Client: The target is a bromo domain-containing protein from Pseudomonas, possibly just one domain of it: MTWTDEDMCIAQWMLAEYRKQDYLPQAVAAREIRLMFGNAHVYQNRHGNWAVNKPILEAFKALTAEYVVWSRSFQLWRPRTAQDPAGIRVSR

My starting antibody Fv is: VH: EVQLVESGGSVVQPGRALRLSCAASGISLSKYFMYWVRQAPGKGLEWLGVILRDEDKTYYADSVKGRFTISRDNSKNTLYLQMNSLRIEDTAVYYCAKNPGNKRLYFFAMDVWGQGTTVTVSS VL: QSVLTQPRSVSGSPGQSVTISCTGTSSDVRRIAFVSWYQQHPGKAPKFMIYDDSKRASGVPDRFSGSKSGNTASLIISGLQAEDEADYYCSSLGSGIGIVFGGGTQLTVL

Structure prediction before any mutation:
Amino acid sequence: MTWTDEDMCIAQWMLAEYRKQDYLPQAVAAREIRLMFGNAHVYQNRHGNWAVNKPILEAFKALTAEYVVWSRSFQLWRPRTAQDPAGIRVSR
Amino acid sequence: EVQLVESGGSVVQPGRALRLSCAASGISLSKYFMYWVRQAPGKGLEWLGVILRDEDKTYYADSVKGRFTISRDNSKNTLYLQMNSLRIEDTAVYYCAKNPGNKRLYFFAMDVWGQGTTVTVSS
Amino acid sequence: QSVLTQPRSVSGSPGQSVTISCTGTSSDVRRIAFVSWYQQHPGKAPKFMIYDDSKRASGVPDRFSGSKSGNTASLIISGLQAEDEADYYCSSLGSGIGIVFGGGTQLTVL
Repeated sequence: MTWTDEDMCIAQWMLAEYRKQDYLPQAVAAREIRLMFGNAHVYQNRHGNWAVNKPILEAFKALTAEYVVWSRSFQLWRPRTAQDPAGIRVSR
Repeated sequence: EVQLVESGGSVVQPGRALRLSCAASGISLSKYFMYWVRQAPGKGLEWLGVILRDEDKTYYADSVKGRFTISRDNSKNTLYLQMNSLRIEDTAVYYCAKNPGNKRLYFFAMDVWGQGTTVTVSS
Repeated sequence: QSVLTQPRSVSGSPGQSVTISCTGTSSDVRRIAFVSWYQQHPGKAPKFMIYDDSKRASGVPDRFSGSKSGNTASLIISGLQAEDEADYYCSSLGSGIGIVFGGGTQLTVL
């Protein structure tokens, strides 16, 4: 996956926000990214919710390695727990 | 050893233009974000703008947007600041700086600075 | 537009500790992030001291430390020495990928 310098800058900002509480909802990230970096970095998904552009998410995934899990049901990033299978970055 | 050396500062009249240079050695400046920062006499540091590694992408502080342009020539390993429509309040020492480059939050810090070049805008 | 607020001056005696604060405002939803600290002696370029809120740059003595809590960052200088007398600037992520500096703090070692 190829990301721009700006995509990686935004991903690093997302990591800083995540680290404040070890918790980051994508909707919150998308709203803050719109305010700070502009509308070009987000889109509305099939459900009408604001989401972060894929290159930024790939950069964020590269920054967080195995320690951060995406929760599909809650639409947020959180720390890996004992219930998360080894090597899996996505939970229900 | 990484060094940045600014040049081109001079005394100019309001309304004139001036181009500053920042020569890099010990690194290839194309690998880094490069910054311009100024400091008016007796005042604090003011961030002016950045050029990303992609030479087409620059960002500016509101105070200079539209008047100043950052560019670079990778073949000469040199960063430039083109200053147009100079005003008395642009009088300052001008510094170039680079980001740290790796996992040290390279995008939001300035680890190596030049010695500065002085611009005086005076009628 | 909100700015980073630093005290204009602080002072301390050799061997003691001082803290220099750097506070952002919440008036435009911008918050301090990726705080760095720079030391500037008269007539010299700024020197990179602290980055990523609390990490020391290479070659910086461990008596310099940084922290951040809420919208306030702090530079703590312990074991003050005469050579620490200088101006100190914080910086933070501003709008977009831009950076903003605080107004600077003059440290006097008495």

Where does it sit?

Consultant: On a mostly helical surface. Numbering each chain sequentially, VH meets the target's acidic Asp5 and Glu6, along with Met8, Cys9 and Gln12. VL lies over the target's Cys9, Gln12, Trp13, Ala16, Met36 and Phe37. All structures and binding effects here are computed predictions, not measurements.

Client: VH Tyr59 hydrogen-bonds to target Glu6, and VH Phe107 rests on target Met8 and Cys9. What about Y59D with F107L?

Consultant: That mutant ranks far lower, with no reliable pose. Aspartate may repel Glu6, and leucine offers less packing surface, but their effects can't be separated.

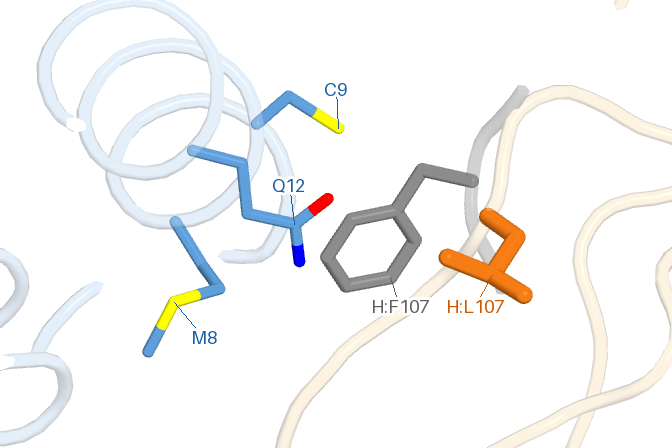
VH F107L near target Met8, Cys9 and Gln12, with the old side chain gray, the new one orange and target residues blue. In every panel, a dashed line is a polar contact in that particular model; the text goes by what most predictions agree on, which may be fewer bonds.

Client: VH Gly101, in CDR-H3, has no consistent target contact. What does G101R do?

Consultant: It is expected to hurt. The arginine finds no partner either. VH Leu52 and Arg104 pick up target Glu6 and Ala62 respectively, while VH Phe108 leaves target Cys9, so replacing glycine may disturb the loop.

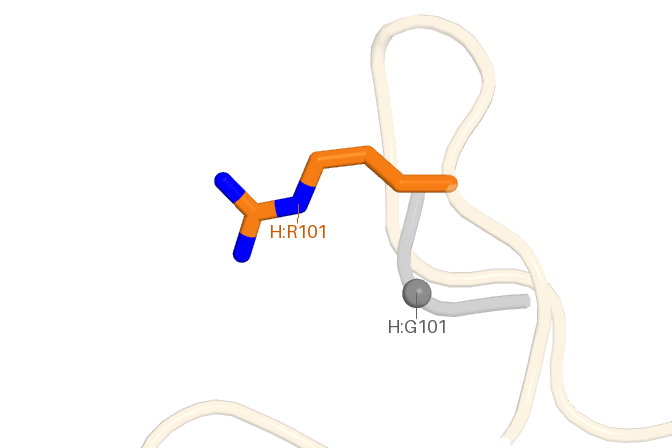
VH G101R, with no target residue near enough to draw.

Client: How about VH K103G with VL A33Y? Neither old residue steadily touches the target.

Consultant: The pair is superior by the score and becomes the baseline. Gly103 makes no steady contact, but Tyr33 packs against target Trp13 and Met36 and hydrogen-bonds to Glu17. A ring with a hydroxyl suits a hydrophobic patch with an acidic edge. That is a plausible explanation, though K103G may contribute.

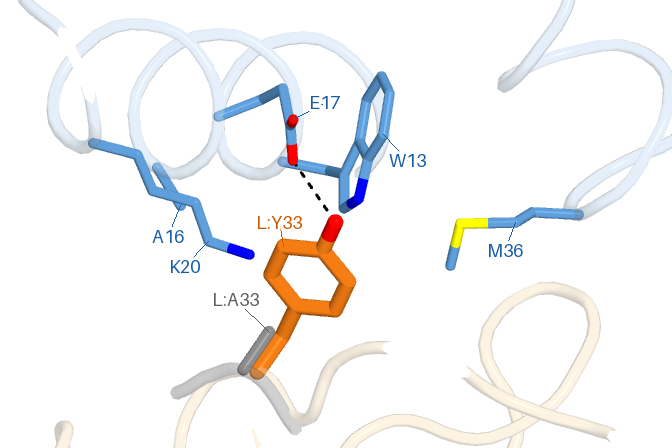
VL A33Y among target Trp13, Ala16, Glu17, Lys20 and Met36.

Client: In this baseline, VH Leu105 grazes target Gln12 and Leu63. VH Tyr106 packs on target Cys9, its backbone bonding to Gln12, and VL Gly94 brushes target Met36. Suppose we combine VH L105I and Y106L with VL G94K?

Consultant: The rank is about the same, so the baseline stays. Leu106 keeps the old contacts and adds target Asp5 and Met8, while Ile105 and Lys94 remain peripheral. VL Leu93 gains target Met36, but VH Phe33, Arg53 and Asp54 each lose some packing, so gains and losses may cancel.

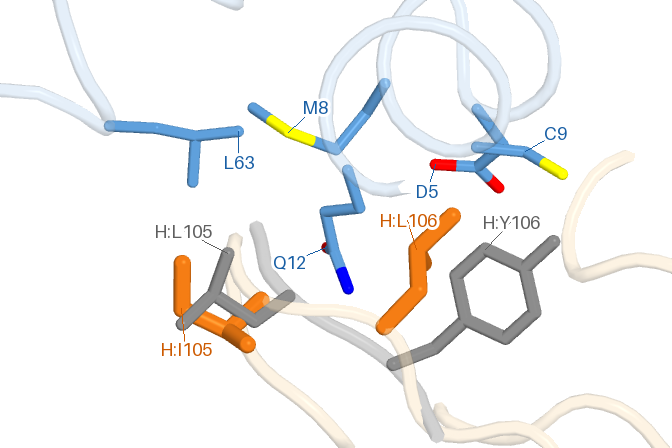
VH Y106L and L105I with target Asp5, Met8, Cys9, Gln12 and Leu63.

Client: And VH Y106L alone, replacing that ring on target Cys9?

Consultant: It is level with the baseline and isn't kept. Leucine again reaches target Asp5, Met8 and Cys9. The bond to Gln12 comes from the antibody backbone, which probably helps explain why the tyrosine is dispensable.

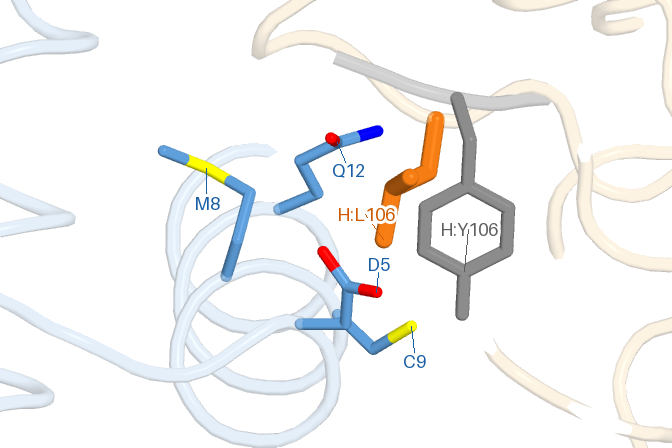
VH Y106L beside target Asp5, Met8, Cys9 and Gln12.

Client: What if VH Y106L is paired with VL G94K, at the edge of target Met36?

Consultant: Again there is no appreciable change. Leu106 behaves as before, and VL Leu93 gains packing on Met36. Lys94 hardly reaches the target, which fits its adding nothing evident to Y106L.

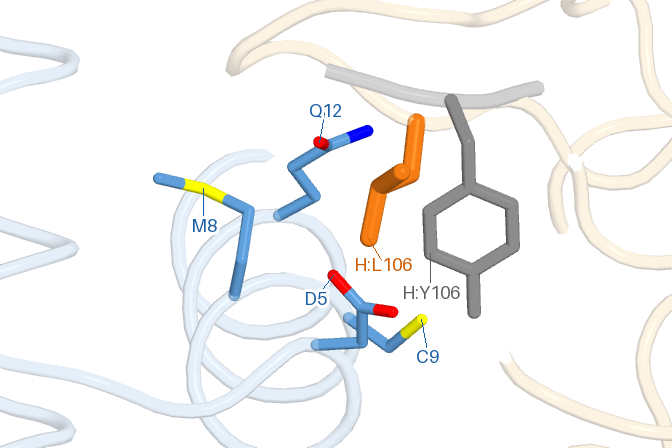
VH Y106L against target Asp5, Met8, Cys9 and Gln12.

Client: VH Lys57 forms a salt bridge with target Glu6. VH Arg104 skims target Trp3, Met8, Gln12 and Ala62, and Leu105 skims target Gln12 and Leu63. How do K57H, R104G and L105F fare together?

Consultant: They are far inferior by the score, and yield no trustworthy pose. Histidine is shorter than lysine and mostly uncharged, so the salt bridge is probably lost. Both CDR-H3 mutations could also be responsible.

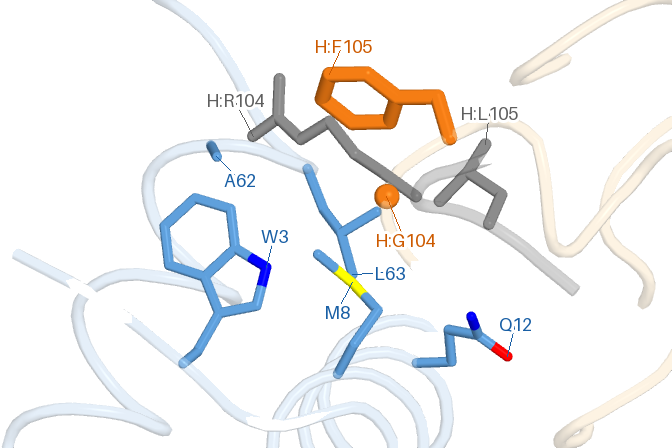
VH R104G and L105F near target Trp3, Met8, Gln12, Ala62 and Leu63.

Client: VH Lys31 has no stable contact, while VL Gly96 makes a backbone-to-backbone hydrogen bond with target Met36. What of VH K31D plus VL G96A?

Consultant: This mutant ranks lower. Asp31 stays clear of the target, Ala96 retains the bond, and VL Ile97 gains target Glu6. The contacts don't explain the drop. The added negative charge or the loss of glycine's flexibility could matter.

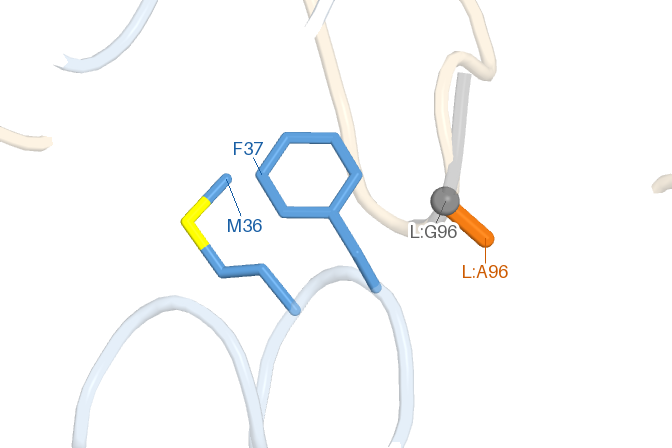
VL G96A next to target Met36 and Phe37.

Client: What if VL G96A, at that Met36 bond, comes instead with VH L105I, on the fringe of target Gln12 and Leu63?

Consultant: That is also expected to hurt. The bond survives, and Ile105 only brushes target Met8 and Gln12. Since L105I appears in an earlier neutral mutant, suspicion falls on G96A. This loop may need a backbone shape that glycine adopts most easily.

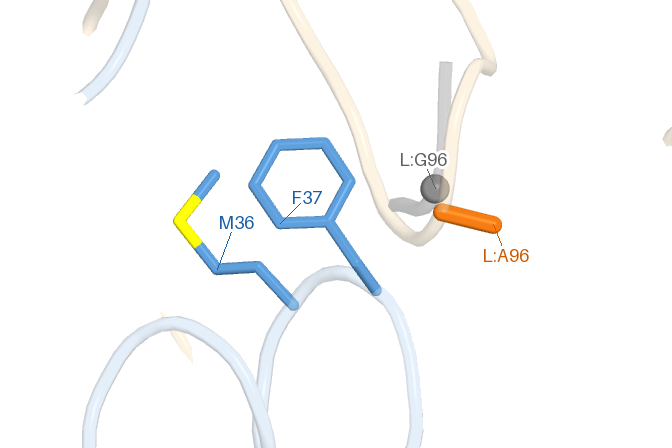
VL G96A alongside target Met36 and Phe37.

Client: VH Tyr32 lacks steady contacts. VH Asp54 packs on target Thr4 and Asp5 and hydrogen-bonds with Asp5, despite their like charges. What about Y32F with D54G?

Consultant: They roughly tie with the baseline, which stands. Phe32 remains out of contact, and Gly54 only grazes Asp5. Relief from repulsion may offset the lost bonds and packing.

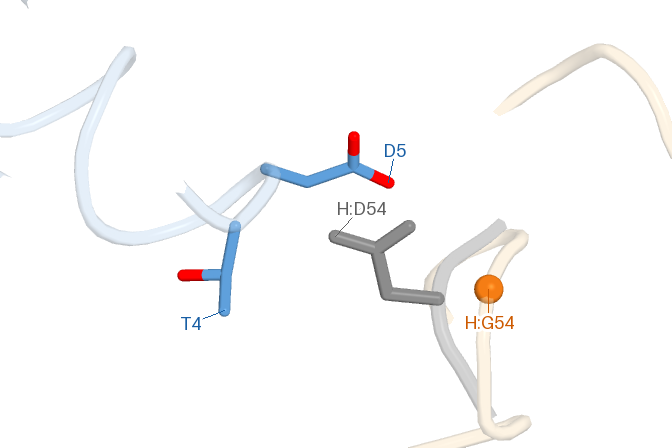
VH D54G by target Thr4 and Asp5.

Client: Take VH Y59H with VL G96W. Tyr59 packs against and hydrogen-bonds to target Glu6, and Gly96 has its backbone bond to target Met36.

Consultant: The combination is inferior by the score. Both hydrogen bonds persist, though His59 loses the packing. Trp96 adds contact with target Phe37 and Gly38, and VH Leu52, VH Lys57 and VL Ile97 settle against Glu6. Extra contact evidently needn't help. The result fits a preference for glycine at VL 96, although Y59H may share the blame.

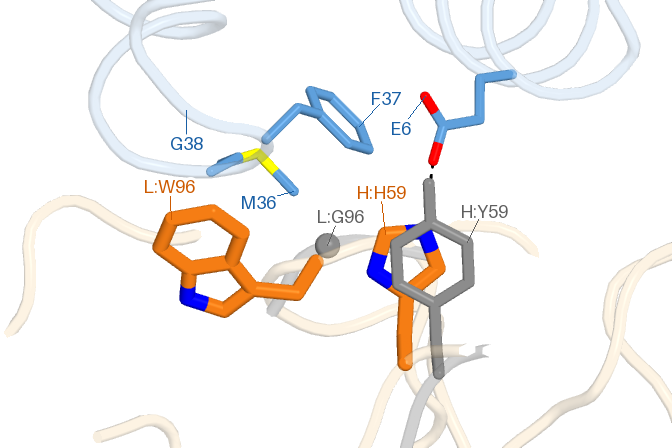
VL G96W and VH Y59H with target Glu6, Met36, Phe37 and Gly38.

Client: VH Pro100 has no regular target contact. What happens if P100K joins VH L105I and Y106L, where the old residues graze target Gln12 and Leu63, and hold Cys9 and Gln12, respectively?

Consultant: This mutant ranks higher, and all three mutations enter the baseline. Lys100 makes no steady contact, Ile105 stays peripheral, and Leu106 covers target Asp5, Met8 and Cys9 while keeping its backbone bond. VH Phe33 loses Cys9, and VH Arg53 loses its packing and backbone bond to Asp5, so contacts don't account for the gain. The earlier neutral results with L105I and Y106L point toward P100K, perhaps through loop flexibility or charge, but it is never tested alone.

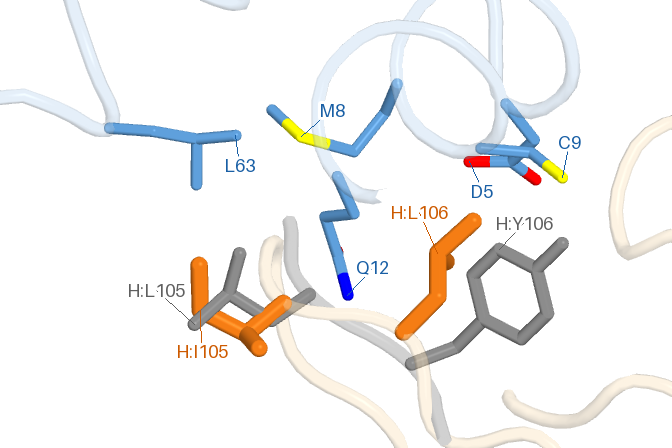
VH Y106L and L105I amid target Asp5, Met8, Cys9, Gln12 and Leu63.

Client: VH Asn99 doesn't steadily touch the target, and VH Leu106 now has those contacts with target Asp5, Met8, Cys9 and Gln12. How about N99D with L106F?

Consultant: The rank is essentially unchanged, so neither is adopted. Asp99 finds no partner, and Phe106 reproduces leucine's contacts. VH Phe33 regains Cys9 and VH Arg53 its backbone bond, while VH Arg104 leaves target Trp3. Position 106 seems to accept several large hydrophobic side chains.

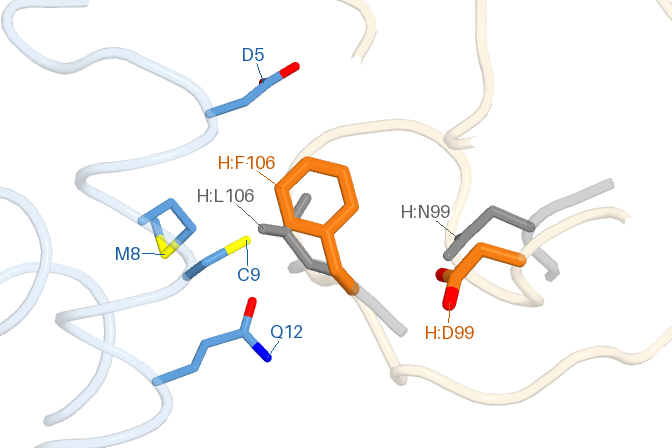
VH L106F and N99D with target Asp5, Met8, Cys9 and Gln12.

Client: In the baseline, VH Arg104 lies against target Trp3. What does R104G do by itself?

Consultant: It is expected to hurt. Glycine has no lasting contact, and renewed contacts from VH Phe33 and Arg53 don't compensate. Arginine's long, charged side chain suits an indole ring, so losing it is the likely cost, though the loop may also loosen.

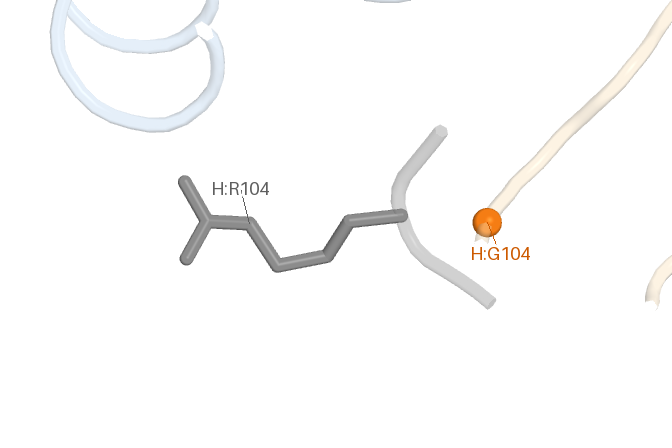
VH R104G, with the old binder laid onto the new pose and no target residue near enough to draw.

Client: VL Leu93 packs on target Cys9 here. What about L93V?

Consultant: It ranks far lower. Valine makes no steady target contact, and the pose shifts. Being shorter and branched near the backbone, it probably can't fill the space that leucine occupies.

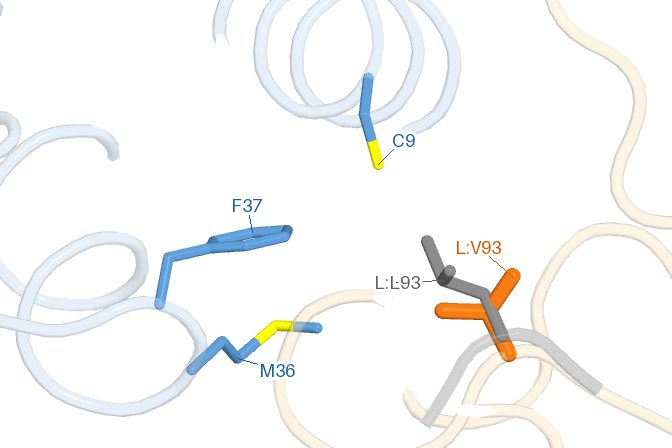
VL L93V near target Cys9, Met36 and Phe37.

Client: VH Arg53 forms a salt bridge with target Asp5. VL Tyr33 hydrogen-bonds to target Trp13 and Glu17 and packs on both and on Met36, which VL Gly94 brushes. What of VH R53K with VL Y33F and G94E?

Consultant: The mutant is far inferior by the score, with no dependable pose. Phenylalanine lacks the hydroxyl, lysine changes the salt bridge's geometry, and glutamate adds negative charge toward an acidic site. Any of these could contribute.

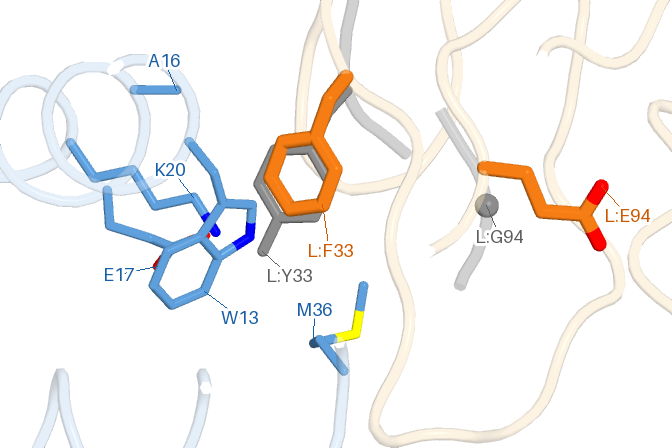
VL Y33F and G94E with target Trp13, Ala16, Glu17, Lys20 and Met36.

Client: VH Phe33 packs against target Asp5. What does F33W do?

Consultant: It is expected to help, and joins the baseline. Tryptophan keeps the packing and adds a hydrogen bond to Asp5. The likely reason is its indole NH, a donor that phenylalanine lacks.

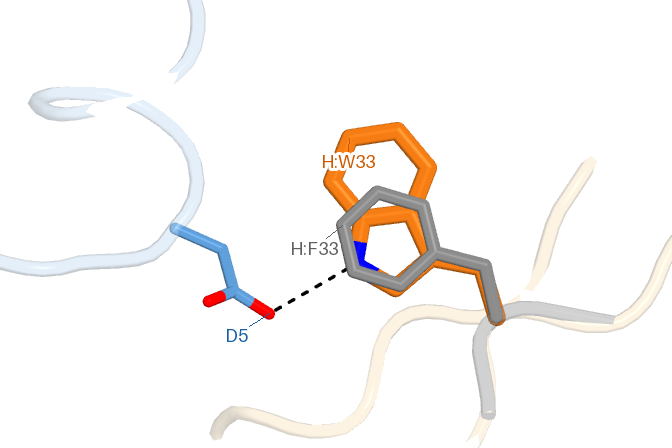
VH F33W beside target Asp5.

Client: Which design is best overall?

Consultant: That one, carrying VH F33W, P100K, K103G, L105I and Y106L, plus VL A33Y. It ranks far above the start, with a confidently predicted interface: VH: EVQLVESGGSVVQPGRALRLSCAASGISLSKYWMYWVRQAPGKGLEWLGVILRDEDKTYYADSVKGRFTISRDNSKNTLYLQMNSLRIEDTAVYYCAKNKGNGRILFFAMDVWGQGTTVTVSS VL: QSVLTQPRSVSGSPGQSVTISCTGTSSDVRRIYFVSWYQQHPGKAPKFMIYDDSKRASGVPDRFSGSKSGNTASLIISGLQAEDEADYYCSSLGSGIGIVFGGGTQLTVL

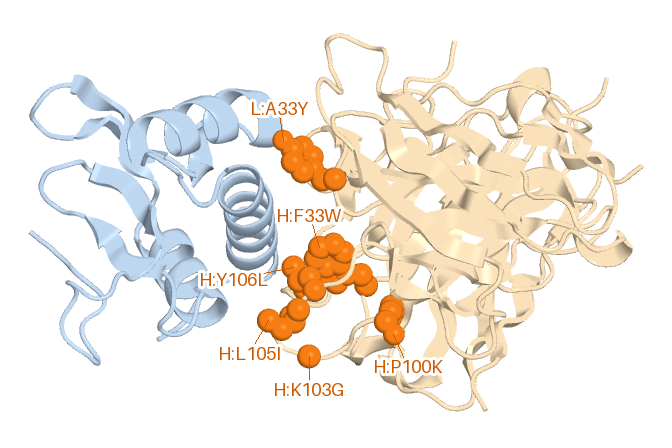
The final complex, with the target pale blue, the binder pale orange and side chains that differ from the start as orange spheres.

Client: So what does this target want from a binder?

Consultant: The predictions favor donors and positive charges around its acidic pair: VH Trp33 and Arg53 at Asp5, and VH Lys57 and Tyr59 at Glu6. They favor hydrophobic cover for target Met8 and Cys9. Leucine, tyrosine or phenylalanine serves at VH 106, whose backbone bonds to target Gln12, while VH Phe108 and VL Ile97 also cover Cys9. Target Trp3 suits VH Arg104.

Around target Trp13, Glu17 and Met36, the preferred arrangement has a hydroxyl-bearing ring at VL 33, VL Phe34 against Trp13, leucine's reach at VL 93 and glycine at VL 96.

The predictions argue against shortening VL Leu93, stripping VH Arg104 or putting arginine at VH 101. Replacing VL Gly96, VL Tyr33 or VH Arg53, Lys57, Tyr59 or Phe107 also looks risky, though that evidence comes only from combined mutations.